The target is a STAS/SEC14 domain-containing protein from an unclassified Nostoc.

Target sequence: MAEIDRAITKLAIESLPDEKVLALSDMQMETQQQEVFSNLQARYREGQLNDAEGSQLDELMQVYRCGLVSKARALKVAVERNLKPVFN

Starting binder sequence: NNNGALGREERKRREKKRIIGKMIGIAEAVIELLKDFLPKKVIEEWRRKLKAIKEGYKKGEDLDIVYFKLIDLLILQNDTIDYERRLNS

A model of the two together, with the target as the first chain:
């Protein structure tokens, strides 16, 4: 999972057409996943997760991390191609 | 001799440290990817927050607290990216 995710983010994004770069730069976690993620985080802080829920949180956290890196790389590419402005 | 419970607790601690290391690396990568594309004050705030988290980790802060601080930072980075895109679309 992490190895495949890293390869995808490194190899694909710089070669994508403009429309797909923009789509990735706008990517968001699915609303249902976001709600599950937020609930698990809150319960984890309170010490209320069992092992299965802890594993689910770790999986969602991995998805979130990979998405964040992909989004950041896509935004950089979009700005380099003059598809989006620089925010200095 | 260590029993199975002690071995399991040590493996859990090692895994938390591995995950924390990955999260630190991701936060750093996002900063480096976007440092020339977002307002400097945003990047400076991310660096300040990450530096504080890394210092606490180095000094032996509770691993669950370090993990939560990193989750909050990664969420802040994501939300900032989303917000800045909307303001300038």
């Amino acid at each position: 999972m992490a190895e495949i995710d890293r390869a995808i983010t490194k190899l694909a994004i710089e070669s994508l057409p403009d429309e797909k770069v923009l789509a990735l730069s706008d990517m968001q976690m699915e609303t249902q996943q976001q709600e599950v993620f937020s609930n698990l985080q809150a319960r984890y802080r309170e010490g209320q997760l069992n092992d299965a829920e802890g594993s689910q949180l770790d999986e969602l956290m991995q998805v979130y991390r990979c998405g964040l890196v992909s989004k950041a790389r896509a935004l950089k590419v979009a700005v380099e191609r003059n598809l989006k402005p620089v925010f200095n | 001799n260590n029993n199975g419970a002690l071995g399991r607790e040590e493996r859990k601690r090692r895994e938390k440290k591995r995950i924390i290391g990955k999260m630190i690396g991701i936060a750093e990568a996002v900063i480096e990817l976007l440092k020339d594309f977002l307002p400097k004050k945003v990047i400076e705030e991310w660096r300040r927050k990450l530096k504080a988290i890394k210092e606490g980790y180095k000094k032996g802060e509770d691993l669950d607290i370090v993990y939560f601080k990193l989750i909050d930072l990664l969420i802040l980075q994501n939300d900032t990216i989303d917000y800045e895109r909307r303001l300038n679309s």

Every structure and binding outcome described here is a computational prediction, not a measurement.

The starting design is the current lead, and the first variant applies V30L/L33F/L34K to its helix 1. All three original side chains touch the target's A72, with V30 also reaching L68, L33 reaching R73 and L34 reaching L75. The variant comes out behind in the prediction and cannot be placed reliably on the target. A charged lysine may suit this largely nonpolar contact poorly, or the larger residues at 30 and 33 may crowd it, but their effects cannot be separated.

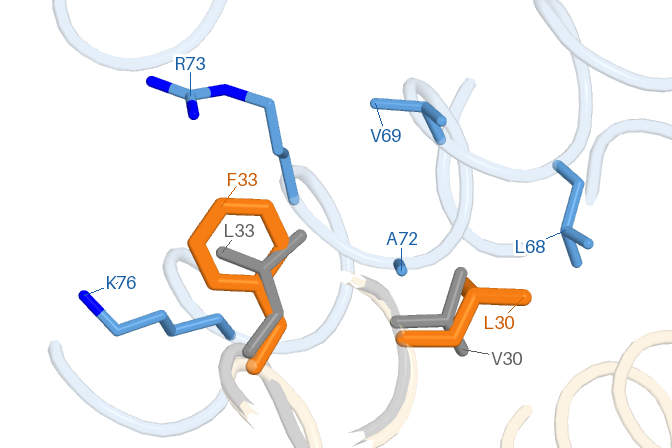
L33F and V30L, laid onto the earlier design's pose near target L68, A72 and R73, with old side chains gray, new ones orange and target residues blue. Dashes in these pictures mark polar contacts in a single prediction; only those that persist from model to model count as bonds in the text.

N78Q lengthens an amide side chain on binder helix 3, where the asparagine hydrogen-bonds to the target's Y64 and K71. The mutation is predicted to be damaging, and no dependable model of the complex emerges. Glutamine offers the same chemical group, so its extra methylene probably carries the amide out of position for those bonds.

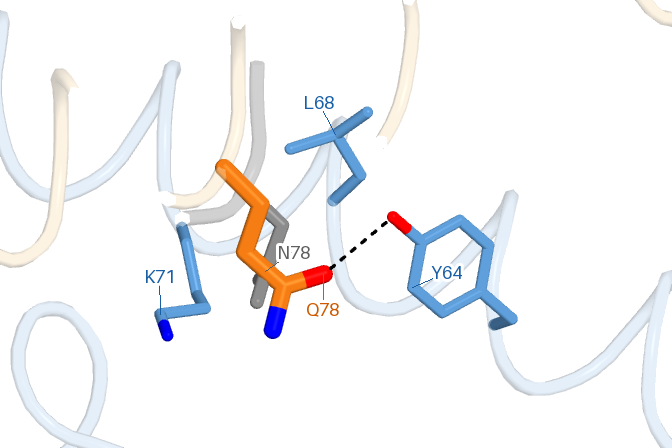
N78Q beside target Y64, L68 and K71.

L34W puts a tryptophan in helix 1 where leucine rests against the target's A72 and L75. The result is a poorer predicted binder. Its placement is too uncertain to read contacts from, but the broad, rigid indole may need more room than this site offers.

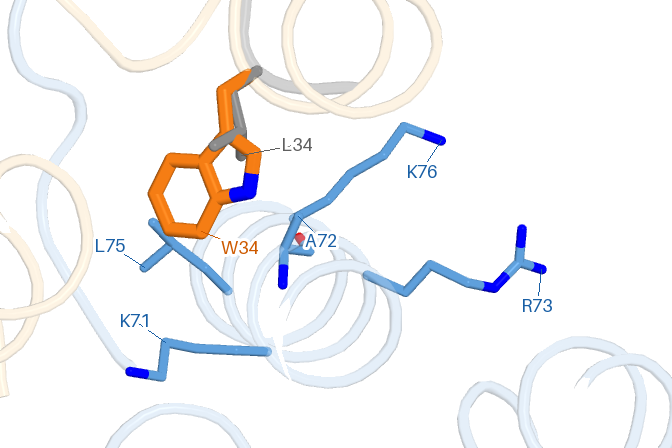
L34W, overlaid on the earlier design's pose, near target A72, L75 and K76.

L34M/I71L/D82W alters that same leucine and two residues of helix 3. I71 lies against the target's Q41 and M61, while D82 forms a salt bridge with target K71. The modelled interface deteriorates, leaving no clear binding arrangement. Trading a charge pair for a bulky ring is a plausible cause, though the two milder mutations may contribute.

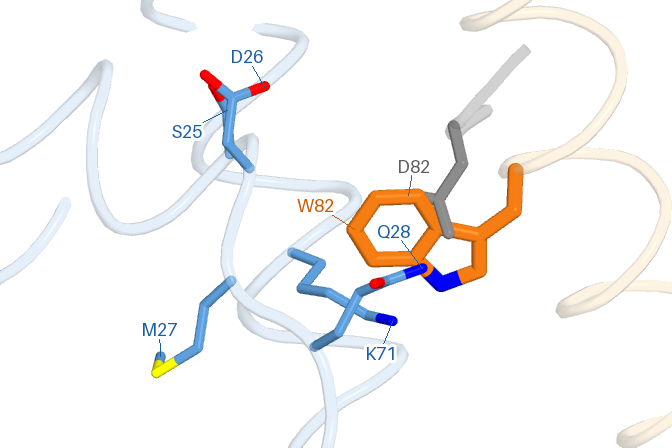
D82W with target S25, D26, Q28 and K71.

L38G removes the side chain of a binder loop residue that leans on the target's F87. This is predicted to be tolerated, with no gain that would displace the current lead. Glycine only grazes F87, suggesting that this leucine's contact is dispensable, perhaps because other binder residues also meet the ring.

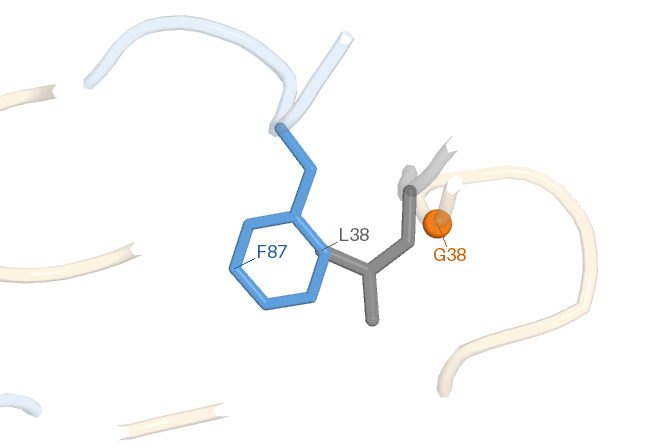
L38G next to target F87.

L33D/D36N/F37W spans the end of helix 1 and the following loop. Binder L33 touches the target's A72 and R73, and D36 just brushes V86. F37 lies against target K76 and V79 while its backbone hydrogen-bonds to that of F87. In the prediction, the variant comes out behind, without a trustworthy position on the target. Aspartate may be a poor cover for A72, or tryptophan may disturb the loop, but no single mutation can be blamed.

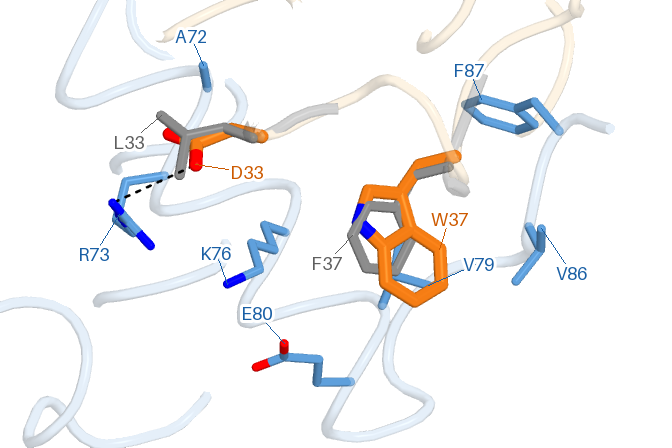
F37W and L33D among target A72, R73, K76, V79 and F87.

F68E introduces an acid on helix 3, replacing a ring that sits against the target's R45. It makes a poorer predicted binder, with no settled bound structure. Although glutamate could in principle pair with arginine, the result suggests that a nonpolar surface alongside R45 is more useful here.

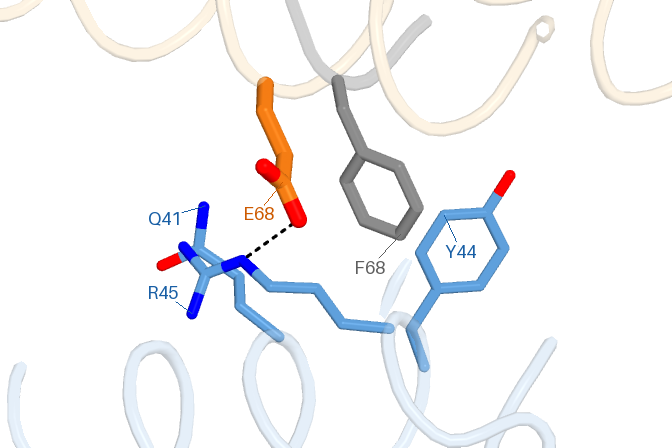
F68E near target Q41, Y44 and R45.

L74Q places an amide in helix 3 where leucine contacts the target's M61, R65 and L68. The modelled interface improves greatly, and this variant becomes the current lead. Glutamine stays against R65 and L68, loses the M61 contact and shows no new hydrogen bond to the target. A polar group may be more comfortable beside the charged R65, but the contacts alone do not explain so large a gain.

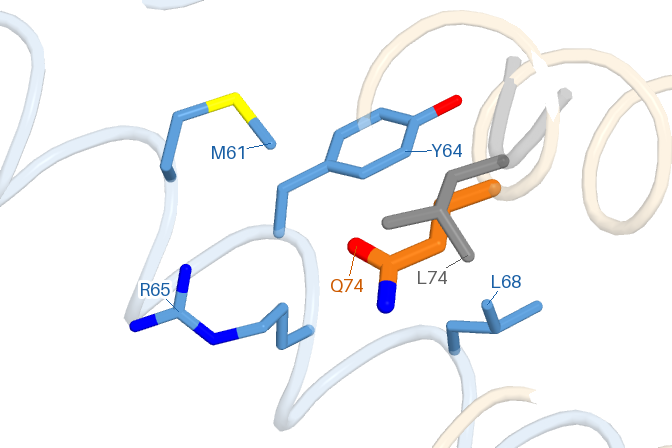
L74Q with target M61, Y64, R65 and L68.

Q74E turns that new glutamine, which touches target R65 and L68, into an acid of similar shape. The two designs come out about level in the prediction, so Q74 stays. Glutamate keeps both contacts and adds a salt bridge to R65. The position seems to favor a polar residue whether charged or not, possibly because the cost of stripping water from the acid offsets the pairing.

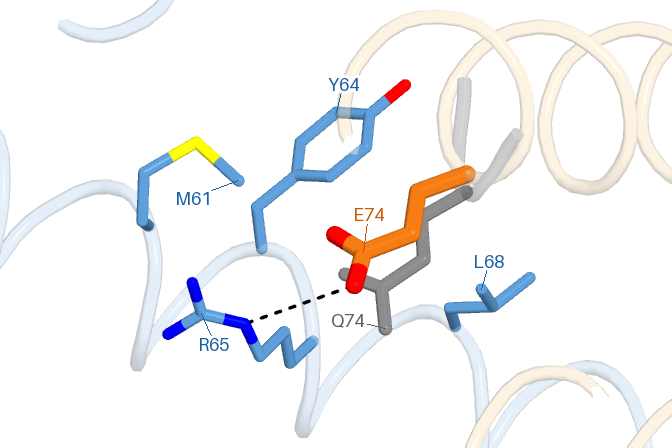
Q74E with target M61, Y64, R65 and L68.

D72Y exchanges the helix 3 aspartate that forms a salt bridge with target R45 for an aromatic residue. The mutation is predicted to be severely damaging, and the binder no longer has a convincing placement. Tyrosine cannot supply the negative charge and is much larger, so the lost pairing, the added bulk or both are likely responsible.

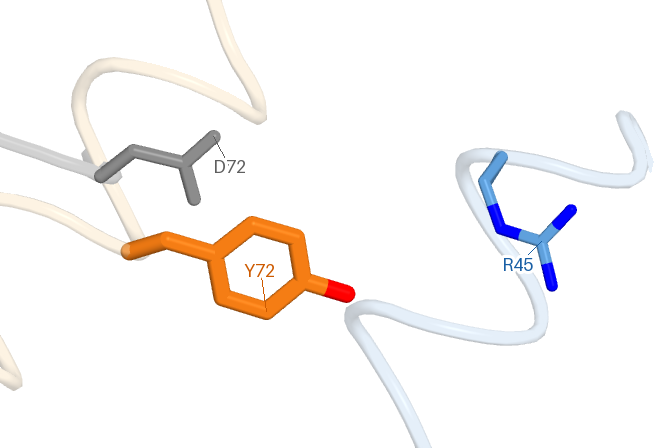
D72Y beside target R45.

I26S puts a small hydroxyl-bearing residue on helix 1, where isoleucine contacts the target's R65 and V69 in the starting model. This variant is a far better predicted binder and becomes the current lead, now carrying I26S/L74Q. Serine gives up V69 but still touches R65 and hydrogen-bonds to it.

Other contacts shift too. Binder K16 gains a salt bridge with target D58, I19 settles against that same aspartate, and K22 comes close to the like-charged R65. Meanwhile, binder Q74 loses touch with R65, and I81 with target K71. The benefit plausibly comes from giving R65 a polar partner and letting the earlier part of helix 1 engage.

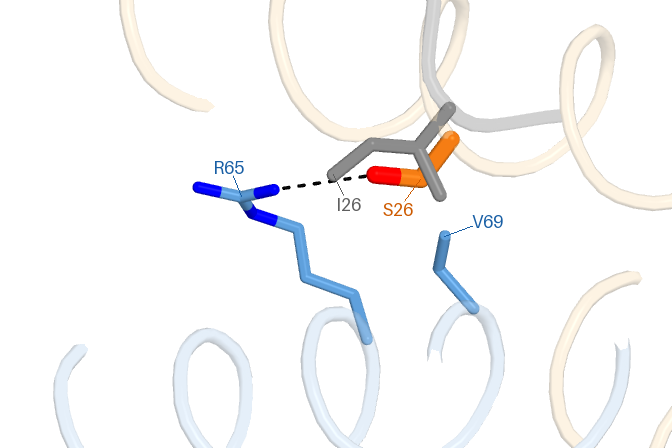
I26S with target R65 and V69.

I71M replaces a branched helix 3 side chain, lying against target Q41 and M61, with a flexible one. The modelled interface is about as good as before, and the current lead is kept. Methionine touches the same residues, which suggests that either nonpolar shape can fill the space.

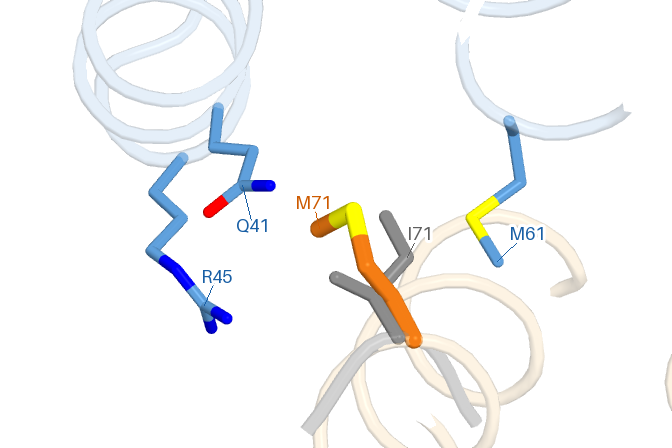
I71M near target Q41, R45 and M61.

D64S shortens a helix 3 residue that both touches and hydrogen-bonds to the target's Y44. It is predicted to be tolerated but is not carried forward. Serine scarcely reaches Y44, while elsewhere binder I81 regains target K71 and binder R85 is no longer close to the like-charged K84. Either the hydrogen bond contributes little or these shifts make up for it.

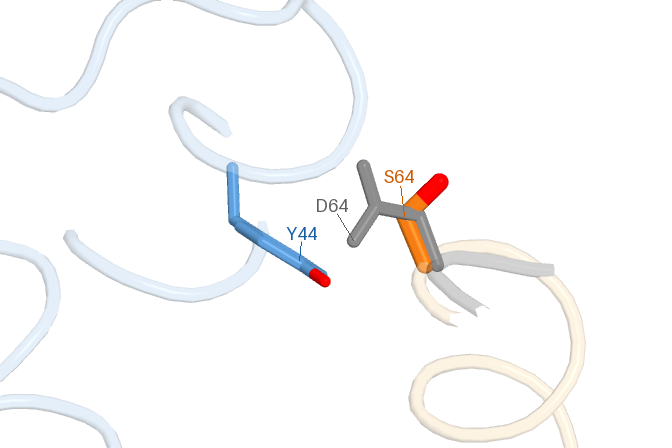
D64S next to target Y44.

D36E lengthens an acidic loop residue that, in the current lead, makes a backbone hydrogen bond with the target's N88. The variant comes out neither ahead nor behind in the prediction, so D36 remains. Glutamate makes only glancing contact with target V86 and N88, and binder I81 again meets target K71. Little seems to depend on the length of this side chain.

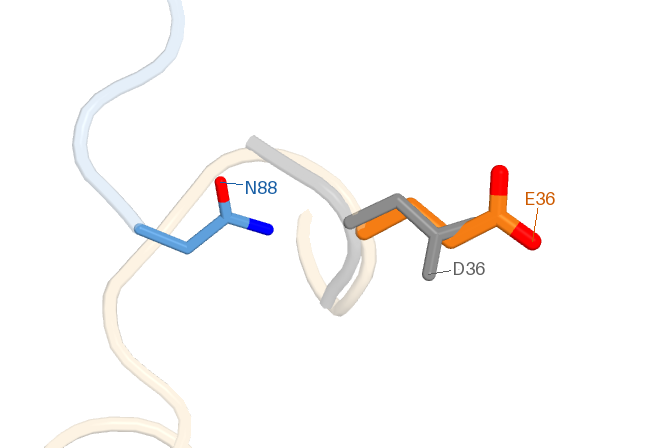
D36E beside target N88.

F68M/I71M/R85Q changes three sites along helix 3. F68 rests against the target's Y44 and R45, and I71 against Q41 and M61. Binder R85 touches target F87 and K84, bringing two positive charges together. The combination is predicted to be advantageous, and all three mutations join the current lead.

Both methionines keep their predecessors' partners. Q85 hydrogen-bonds to target K84 and the backbone of S25, and lies against L75 and F87. Binder Y67 also gains contact with target L57, while K16 loses its salt bridge to D58. Replacing charge repulsion with hydrogen bonding is an appealing explanation, especially as I71M alone changes little, but neither R85Q nor F68M is tested separately.

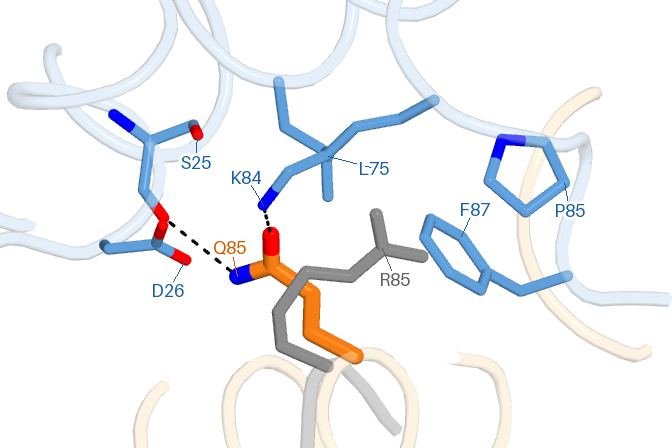
R85Q among target S25, D26, L75, K84 and F87.

L34A/F37D/I75L changes a nonpolar residue in each of helix 1, the loop and helix 3. L34 touches the target's A72 and L75, F37 covers K76 and V79, and binder I75 meets target Y64. The variant is a comparable predicted binder and is not adopted. Alanine has no consistent target contact, whereas the new leucine still meets Y64. D37 loses K76 but keeps V79 and the backbone hydrogen bond to F87. That bond needs no particular side chain, which may explain why so different a residue is accepted.

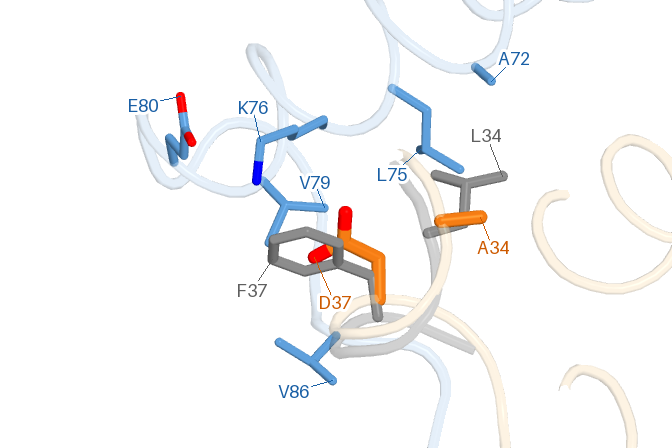
F37D and L34A near target A72, L75, K76 and V79.

P39N replaces a loop proline that sits against the target's F87 and N88. The modelled interface holds roughly steady, and the current lead keeps its proline. Asparagine only skims those residues, so neither the ring's contacts nor its rigidity appears essential.

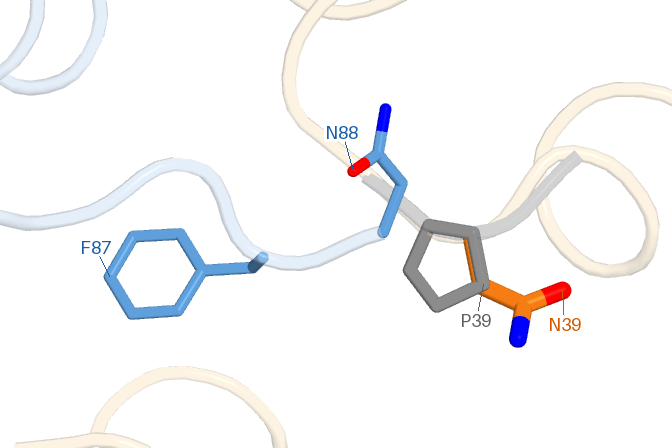
P39N with target F87 and N88.

I19L/L33Y/E84M combines two mutations on helix 1 with one on helix 3. I19 contacts the target's D58, L33 its A72 and R73, and E84 its F87. Together they are predicted to be tolerated, leaving the current lead in place. The new residues keep those partners, with L19 also reaching target Q62 and Y33 reaching K76. Binder K16 trades a hydrogen bond to target Y44 for a salt bridge with D58, and M71 shifts from target Q41 to Y44 and L57. The wider contact brings no clear predicted benefit, perhaps because gains and losses cancel.

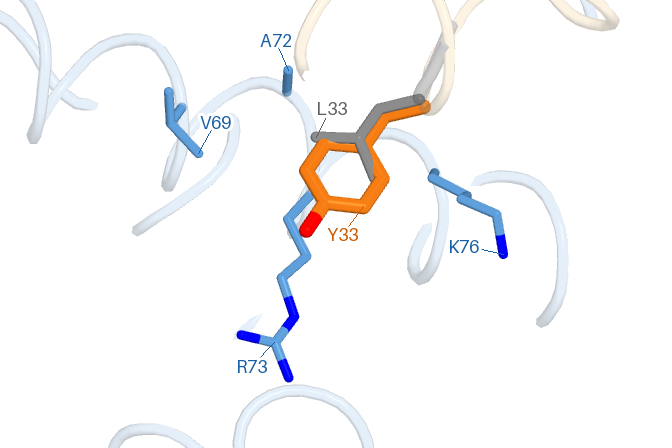
L33Y beside target V69, A72, R73 and K76.

The best design overall carries I26S/F68M/I71M/L74Q/R85Q. It is a far better predicted binder than the starting design, and its interface is modelled with confidence.

Final binder sequence: NNNGALGREERKRREKKRIIGKMIGSAEAVIELLKDFLPKKVIEEWRRKLKAIKEGYKKGEDLDIVYMKLMDLQILQNDTIDYEQRLNS

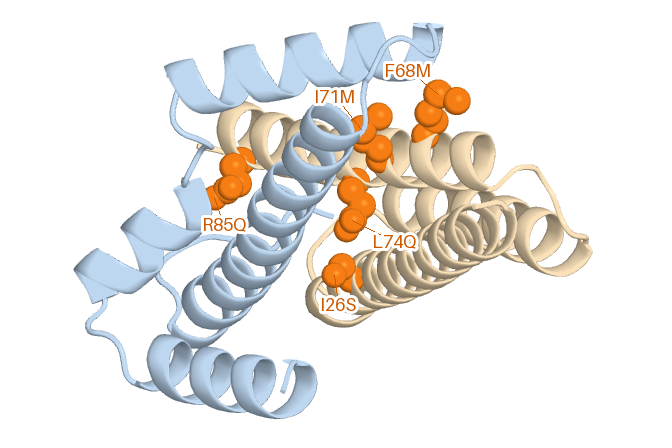
The whole final complex, with the target pale blue, the binder pale orange and side chains that differ from the start as orange spheres.

Against this target, the predictions most clearly favor polar residues around its R65: a small hydrogen-bonding serine at binder position 26, and glutamine or glutamate in place of leucine at 74. They also favor keeping binder D72 paired with target R45, and the short amide of N78 bonded to target Y64 and K71. An acid at 82 facing target K71 and a neutral amide at 85 near target K84 look useful too, although that evidence comes only from combined mutations.

Nonpolar contacts surround these polar ones. The preferred design sets methionine at 68 against target Y44 and R45, and either methionine or isoleucine serves at 71 against M61. Binder V30, L33 and L34 cover the patch around target A72, and the backbone at 37 bonds to target F87. Side chains in the binder loop from 36 to 39, and at 64, appear to allow more freedom.

The predictions argue against tyrosine at 72, a longer amide at 78, glutamate at 68 and tryptophan at 34, where a small residue is accepted in combination but great bulk is not. An added salt bridge or a broader contact does not by itself make a better predicted binder.